# Mutating a nanobody against a DUF91 domain-containing protein

The target is a DUF91 domain-containing protein from a Thermoprotei archaeon.

Target sequence: MYHGLKGSKVEVDVIIREGEVVAIEAESYAEEEDVDALALKTRYLERILGKRVAKAYIVAVNISKEALKRAKELGIEAISGNTVG

Starting nanobody, numbered sequentially rather than by an antibody scheme: QVQLQESGGGLVQPGGSLRLSCAASGSIDGIVVLGWYRQDPGKGRELVALITLNGKANYAGSVKGRFTISRDNAKNTVYLEMSSLKPEDTAVYYCNALQLLEDGSLENFWGQGTQVTVSS

Predicted starting complex, target first:
């Protein structure tokens, strides 16, 4: 279970640009679980900011095929150096 | 629009160290990820390391523990400290920047590359 910006492992950059919120998370190796966690983090961010997260990105050195598929299902954009699995 | 200039490459013996630098200039607002790729002749580029705006570093398994990426936001410069260098690390190293555009998309920018050669 993921909570808040304080006292937890927060690995998400939040940029507010021209009124839009963009979330970017970077991983050395992204698994399906990391993508699901990012989706939960964006919902948490929406609640505390009172604004929609317009786009979410996962940027990974390696990403599994399962994580890539999950990202597409959740509307999260993936940028990776390698797809593995 | 974003311009990246690498430096610090060269010839080094196995076990040696090098520090690569990449200075970003031009329209640099919105750069959210900086990274290093490397390329052997005839192959695609391999992502080596990346660092986010908040300073989180991420590495390929082949270099983890030997390479350190860092950035100096005041100088708009990213560094790759390479230690315990092996002949397998021989490659052209390219600096990469991901810039967040006004439409919310990310665009890649590349430097021209710097050669690292590890040999006796």
């Amino acid at each position: 279970m993921y909570h808040g910006l304080k006292g937890s492992k927060v690995e998400v950059d939040v940029i507010i640009r021209e009124g839009e919120v963009v979330a970017i998370e970077a991983e050395s190796y992204a698994e399906e679980e990391d993508v699901d966690a990012l989706a939960l983090k964006t919902r948490y961010l929406e609640r505390i900011l009172g604004k929609r997260v317009a786009k979410a990105y996962i940027v990974a050195v390696n990403i599994s095929k399962e994580a890539l598929k999950r990202a597409k299902e959740l509307g999260i954009e993936a940028i990776s150096g390698n797809t593995v699995g | 629009q974003v311009q990246l200039q690498e430096s610090g490459g060269g010839l080094v013996q196995p076990g040696g160290s090098l520090r690569l630098s990449c200075a970003a200039s031009g329209s640099i607002d919105g750069i959210v990820v900086l990274g290093w790729y490397r390329q052997d002749p005839g192959k695609g580029r391999e992502l080596v390391a990346l660092i986010t705006l908040n300073g989180k570093a991420n590495y390929a398994g082949s270099v983890k523990g030997r390479f350190t990426i860092s950035r100096d936001n005041a100088k708009n410069t990213v560094y790759l400290e390479m230690s315990s260098l092996k002949p397998e690390d021989t490659a052209v190293y390219y600096c990469n920047a991901l810039q967040l555009l006004e439409d919310g998309s990310l665009e890649n920018f590349w430097g021209q590359g710097t050669q690292v050669t590890v040999s006796s």

All structures and binding changes here are computed rather than measured, and reflect how a structure prediction model judges each variant's interface.

## Round 1: L50V

The binder's L50, in CDR2, rests against target V61. With valine in its place, the design ranks worse than the start, which remains the running best. The model cannot place the variant reliably. Valine is just as nonpolar in character but shorter, so it may fall short of V61.

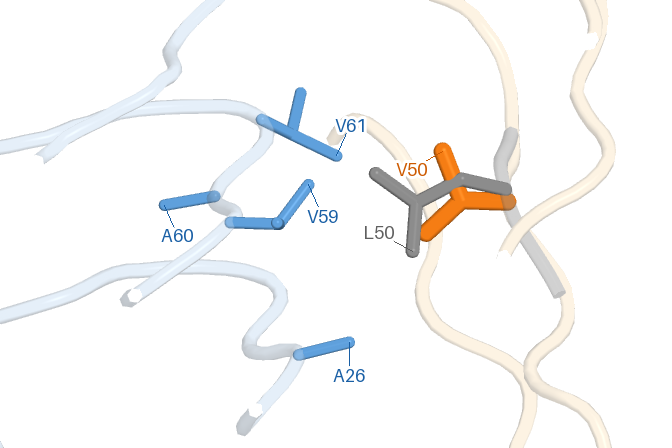
L50V beside target A26, V59, A60 and V61, with the old side chain gray, the new one orange and target residues blue. Dashes in these pictures mark polar contacts in a single prediction; the text follows the consensus of the predictions, so the two can differ.

## Round 2: D29V, L100P and L106Q

D29 in CDR1 only grazes target R17. In CDR3, L100 lies against target I15 and V22, and L106 against Y57 and I79; their backbones hydrogen-bond to R17 and Y57, respectively.

The modelled interface deteriorates, and the mutations are dropped. No dependable pose emerges. Proline removes a backbone NH and glutamine brings a polar group to a hydrophobic patch, but the three effects cannot be separated.

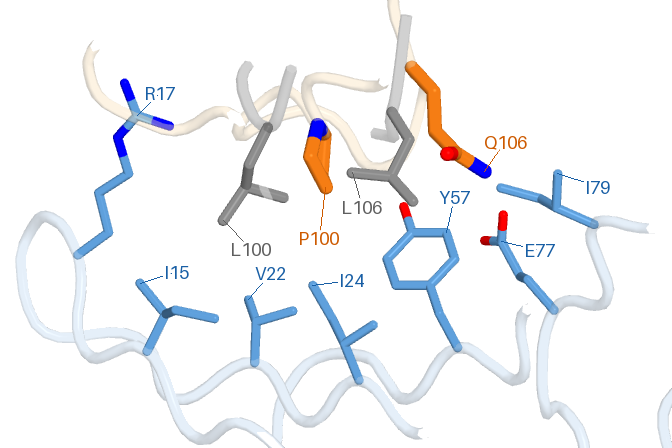
L106Q and L100P, laid onto the earlier design's pose, near target I15, R17, V22, Y57 and I79.

## Round 3: L106W

This time L106, the binder's contact with target Y57 and I79, changes alone. The tryptophan variant is predicted to bind worse than the start, and its placement is uncertain. Hydrophobicity alone seems insufficient here, perhaps because the patch suits leucine's shape better than a broad, rigid ring.

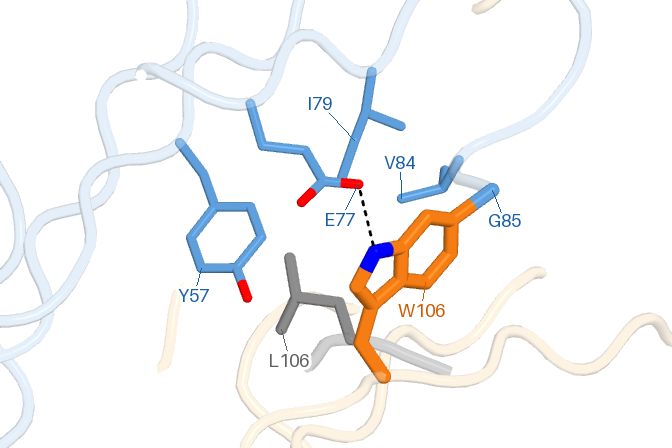
L106W with target Y57, E77, I79, V84 and G85.

## Round 4: Y59F

Y59 in CDR2 makes only glancing contact with target S28 and V61. Removing its hydroxyl leaves the ranking about the same, so the start is retained. The hydroxyl probably contributes little, though there is no trustworthy pose to check this against.

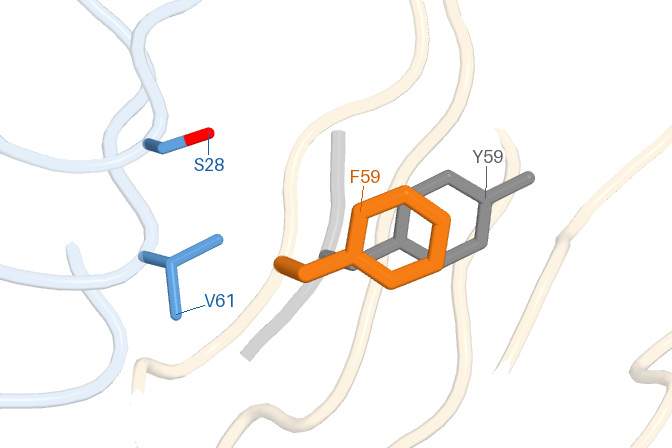
Y59F next to target S28 and V61.

## Round 5: G30F

G30 in CDR1 has no side chain and scarcely reaches target R17. With phenylalanine here, the design ranks far better and becomes the running best.

The ring lies against target I15 and R17, plausibly covering nonpolar surface that glycine leaves open, including the arginine's hydrocarbon stem. Other contacts shift too. Binder V33 now meets target V59, while binder E102 forms a salt bridge with R17 and touches E18. The binder loses K56's salt bridge to E11 and the backbone hydrogen bonds from D103 to K55 and L106 to Y57, an apparently affordable trade.

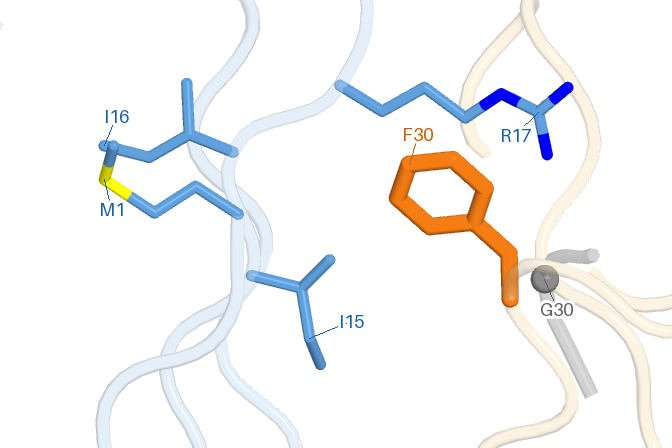
G30F among target M1, I15, I16 and R17.

## Round 6: V32I, L53T and E102D

V32 in CDR1 sits against target I15 and I24, and L53 in CDR2 against target Y2. E102 in CDR3 pairs with target R17 while lying close to the like-charged E18.

By the model, the triple mutant is far less likely to bind than the running best, and it has no settled pose. Isoleucine might crowd its neighbours, threonine might cover Y2 poorly, or aspartate might miss R17; this round cannot tell which.

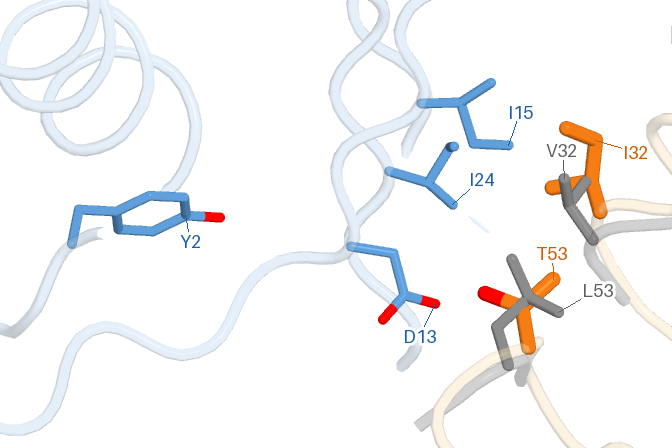
V32I and L53T near target Y2, D13, I15 and I24.

## Round 7: N58Y

N58 in CDR2 fits along target A26, E27 and S28 and hydrogen-bonds to the S28 backbone. The modelled interface deteriorates sharply with tyrosine, so asparagine stays. The new contacts are unresolved, but a large ring probably cannot reproduce a small amide's close approach to the backbone.

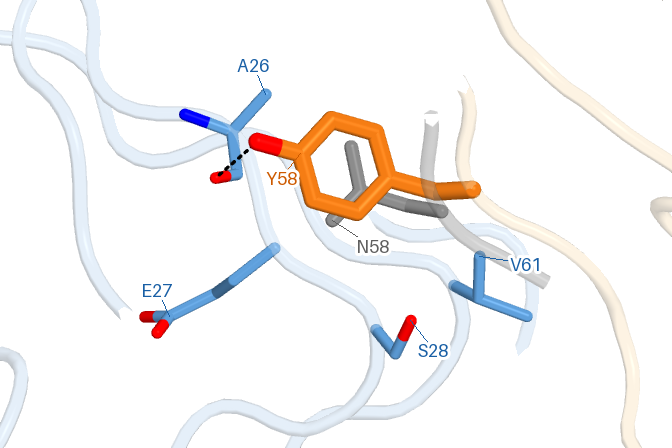
N58Y alongside target A26, E27, S28 and V61.

## Round 8: L106V

In the running best, binder L106 still leans on target Y57 and I79. Valine ranks far worse and leaves the model unsure where the binder sits. Since both a larger and a smaller hydrophobic residue lose ground, leucine's particular reach and shape seem to matter.

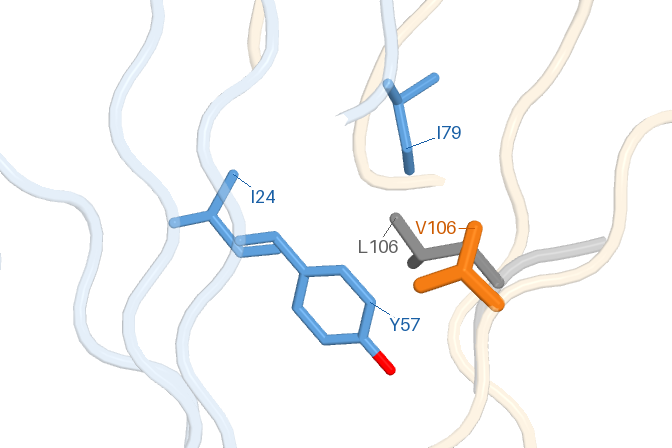
L106V facing target I24, Y57 and I79.

## Round 9: L50F

Binder L50, which contacts target V61, now becomes aromatic. Predicted binding is far worse, and the mutation is discarded. No reliable pose is available, but together with L50V this suggests a snug space that valine underfills and phenylalanine overfills.

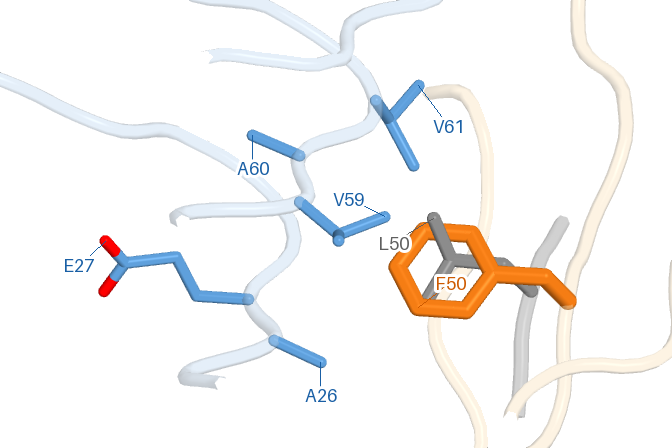
L50F with target A26, E27, V59, A60 and V61.

## Round 10: F30L, A57L and L106Y

Binder F30 covers target I15 and R17, A57 in CDR2 just brushes target S28, and L106 meets target Y57 and I79. Changing all three makes the design rank far worse, with no convincing placement. The single mutations at 106 make tyrosine a suspect, although losing the F30 ring or enlarging A57 could also contribute.

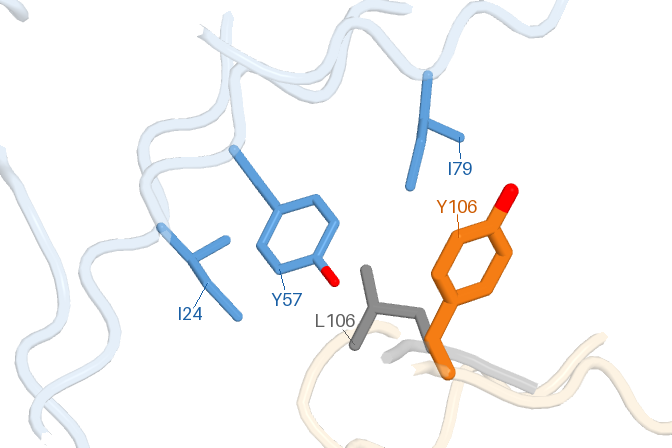
L106Y, laid onto the earlier design's pose, near target I24, Y57 and I79.

## Round 11: E102D

Binder E102, salt-bridged to target R17 and touching E18, is shortened by one carbon. The ranking is essentially unchanged, and the running best keeps glutamate.

D102 still touches E18 but no longer pairs with R17 or brings its charge as close to E18. The bridge may be dispensable, or its loss may be offset by less repulsion. This also points toward V32I, L53T or both as the trouble in round 6.

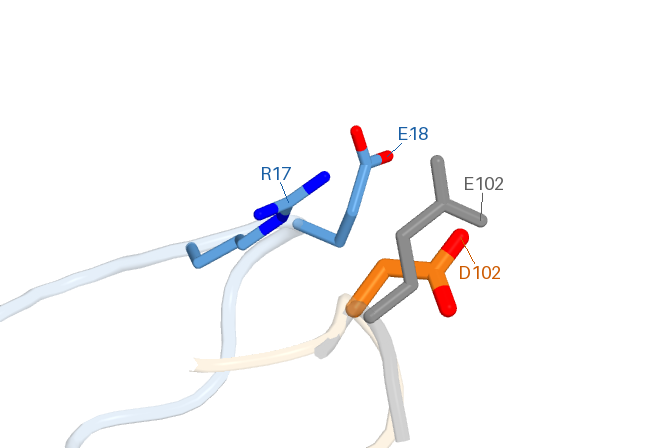
E102D beside target R17 and E18.

## Round 12: N54G, L100Y and L106K

N54 in CDR2 hydrogen-bonds to target E11 and D13. Binder L100 contacts target I15 and V22 and bonds to R17 through its backbone, while L106 rests on Y57 and I79.

The combination is predicted to bind far worse and is set aside. Its pose is too uncertain to read. A charged lysine on the hydrophobic patch is a plausible cause, as is tyrosine's bulk at 100, but neither is tested alone.

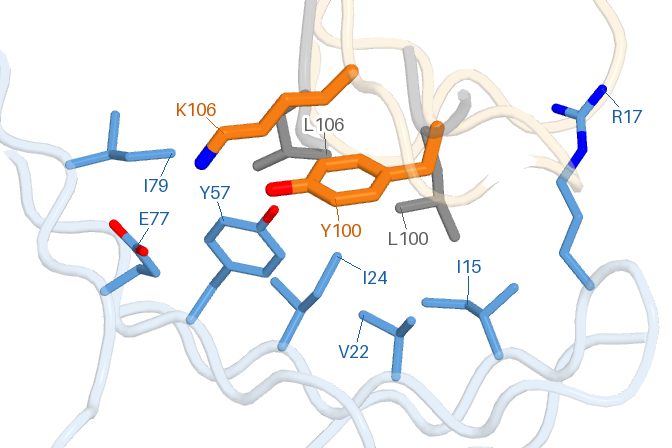
L100Y and L106K, laid onto the earlier design's pose, near target I15, R17, V22, Y57 and I79.

## Round 13: N54G, L101Q and E102R

Binder N54 again gives up the side chain that bonds to target E11 and D13. In CDR3, L101 only skims target R17, and E102 pairs with R17 next to the acidic E18.

The modelled interface improves, and all three mutations join G30F in the running best. G54 and Q101 make only marginal contact with D13 and R17, respectively, while R102 lies against E18. A positive charge may suit that neighbour better, but no single mutation can take the credit. N54G is at least tolerated here, which adds suspicion to the leucine replacements in round 12.

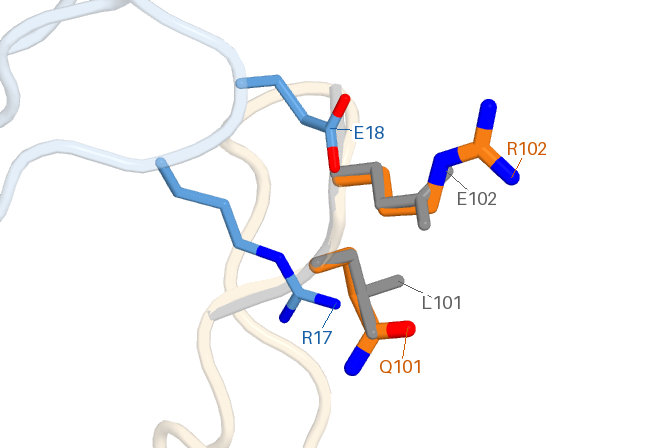
E102R and L101Q near target R17 and E18.

## Round 14: G104L

G104 in CDR3 contributes a backbone hydrogen bond to target Y57. With leucine, the design is more likely to bind, by the model, and becomes the running best.

L104 keeps that bond and adds contacts with target R17, E20, V22 and K55, while binder framework residue Y37 now meets target G81. The gain probably comes from filling space beside V22 and the nonpolar stems of the charged residues.

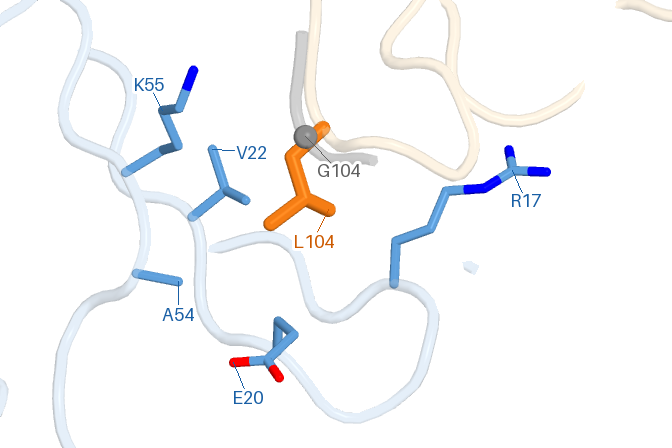
G104L among target R17, E20, V22, A54 and K55.

## Round 15: L104P

Proline replaces the binder's new leucine, which spans target R17, E20, V22 and K55. The variant ranks worse, so L104 stays. P104 preserves the backbone bond to Y57 and the contacts with V22 and K55, but loses R17 and E20. Its shorter reach is the likely cost.

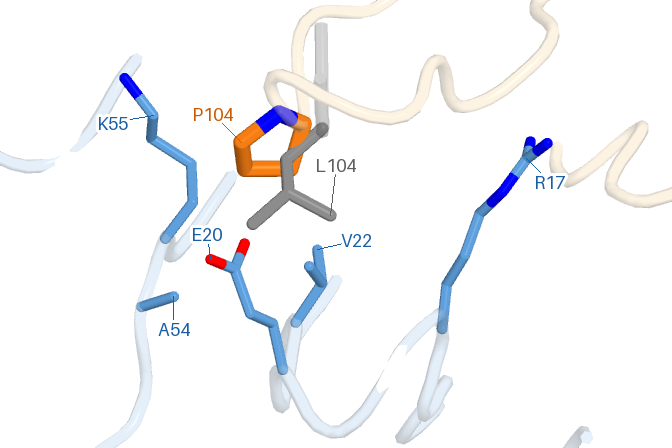
L104P with target R17, E20, V22, A54 and K55.

## Round 16: F30G

Binder F30, now against target M1, I15 and R17, reverts to glycine. The modelled interface deteriorates, and phenylalanine is kept. G30 has no consistent contact with the target, and binder R102 loses its contact with E18. The ring thus seems to supply packing of its own and may also help position CDR3.

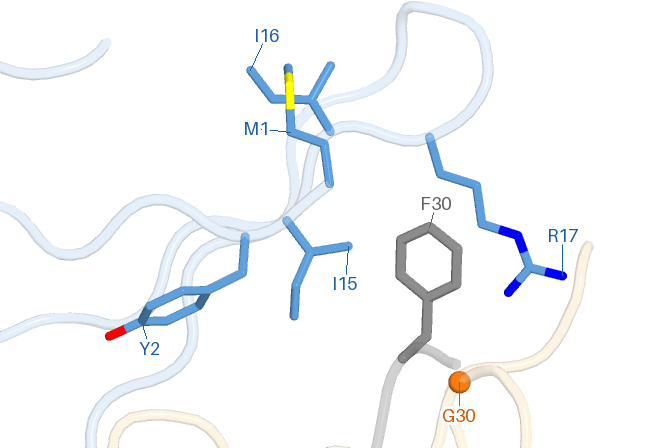
F30G near target M1, Y2, I15, I16 and R17.

## The final design and what the target wants

The overall best is the design from round 14. It carries G30F, N54G, L101Q, E102R and G104L, ranks far better than the start, and has a confidently predicted interface.

Final sequence: QVQLQESGGGLVQPGGSLRLSCAASGSIDFIVVLGWYRQDPGKGRELVALITLGGKANYAGSVKGRFTISRDNAKNTVYLEMSSLKPEDTAVYYCNALQLQRDLSLENFWGQGTQVTVSS

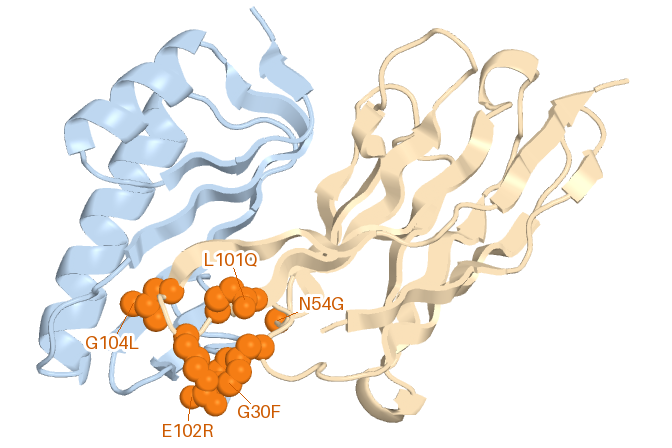
The whole final complex, with the target pale blue, the binder pale orange and the side chains that differ from the start as orange spheres.

The predictions favor well-fitted hydrophobic side chains over the target's strands. The clearest gains replace binder glycines: an aromatic ring at 30 covers target M1, I15 and R17, and a leucine at 104 reaches R17, E20, V22 and K55. Leucine is also preferred at binder 50, against target V61, and at 106, against Y57. Binder V32, L53 and L100 add further nonpolar contacts and look worth keeping, though they are only ever mutated in combination.

Among polar contacts, the model favors a small amide at binder 58, bonded to target S28. The final pose also has binder K56 paired with E27, T52 and the G54 backbone bonded to D13, and the backbones of 100 and 104 bonded to R17 and Y57. Position 102 appears more permissive: arginine ends up salt-bridged to target E18 despite the nearby R17, but its benefit is not isolated.

The predictions argue against shrinking or enlarging the leucines at 50 and 106, putting a bulky ring at 58, stripping the ring from 30, or trading the leucine at 104 for proline.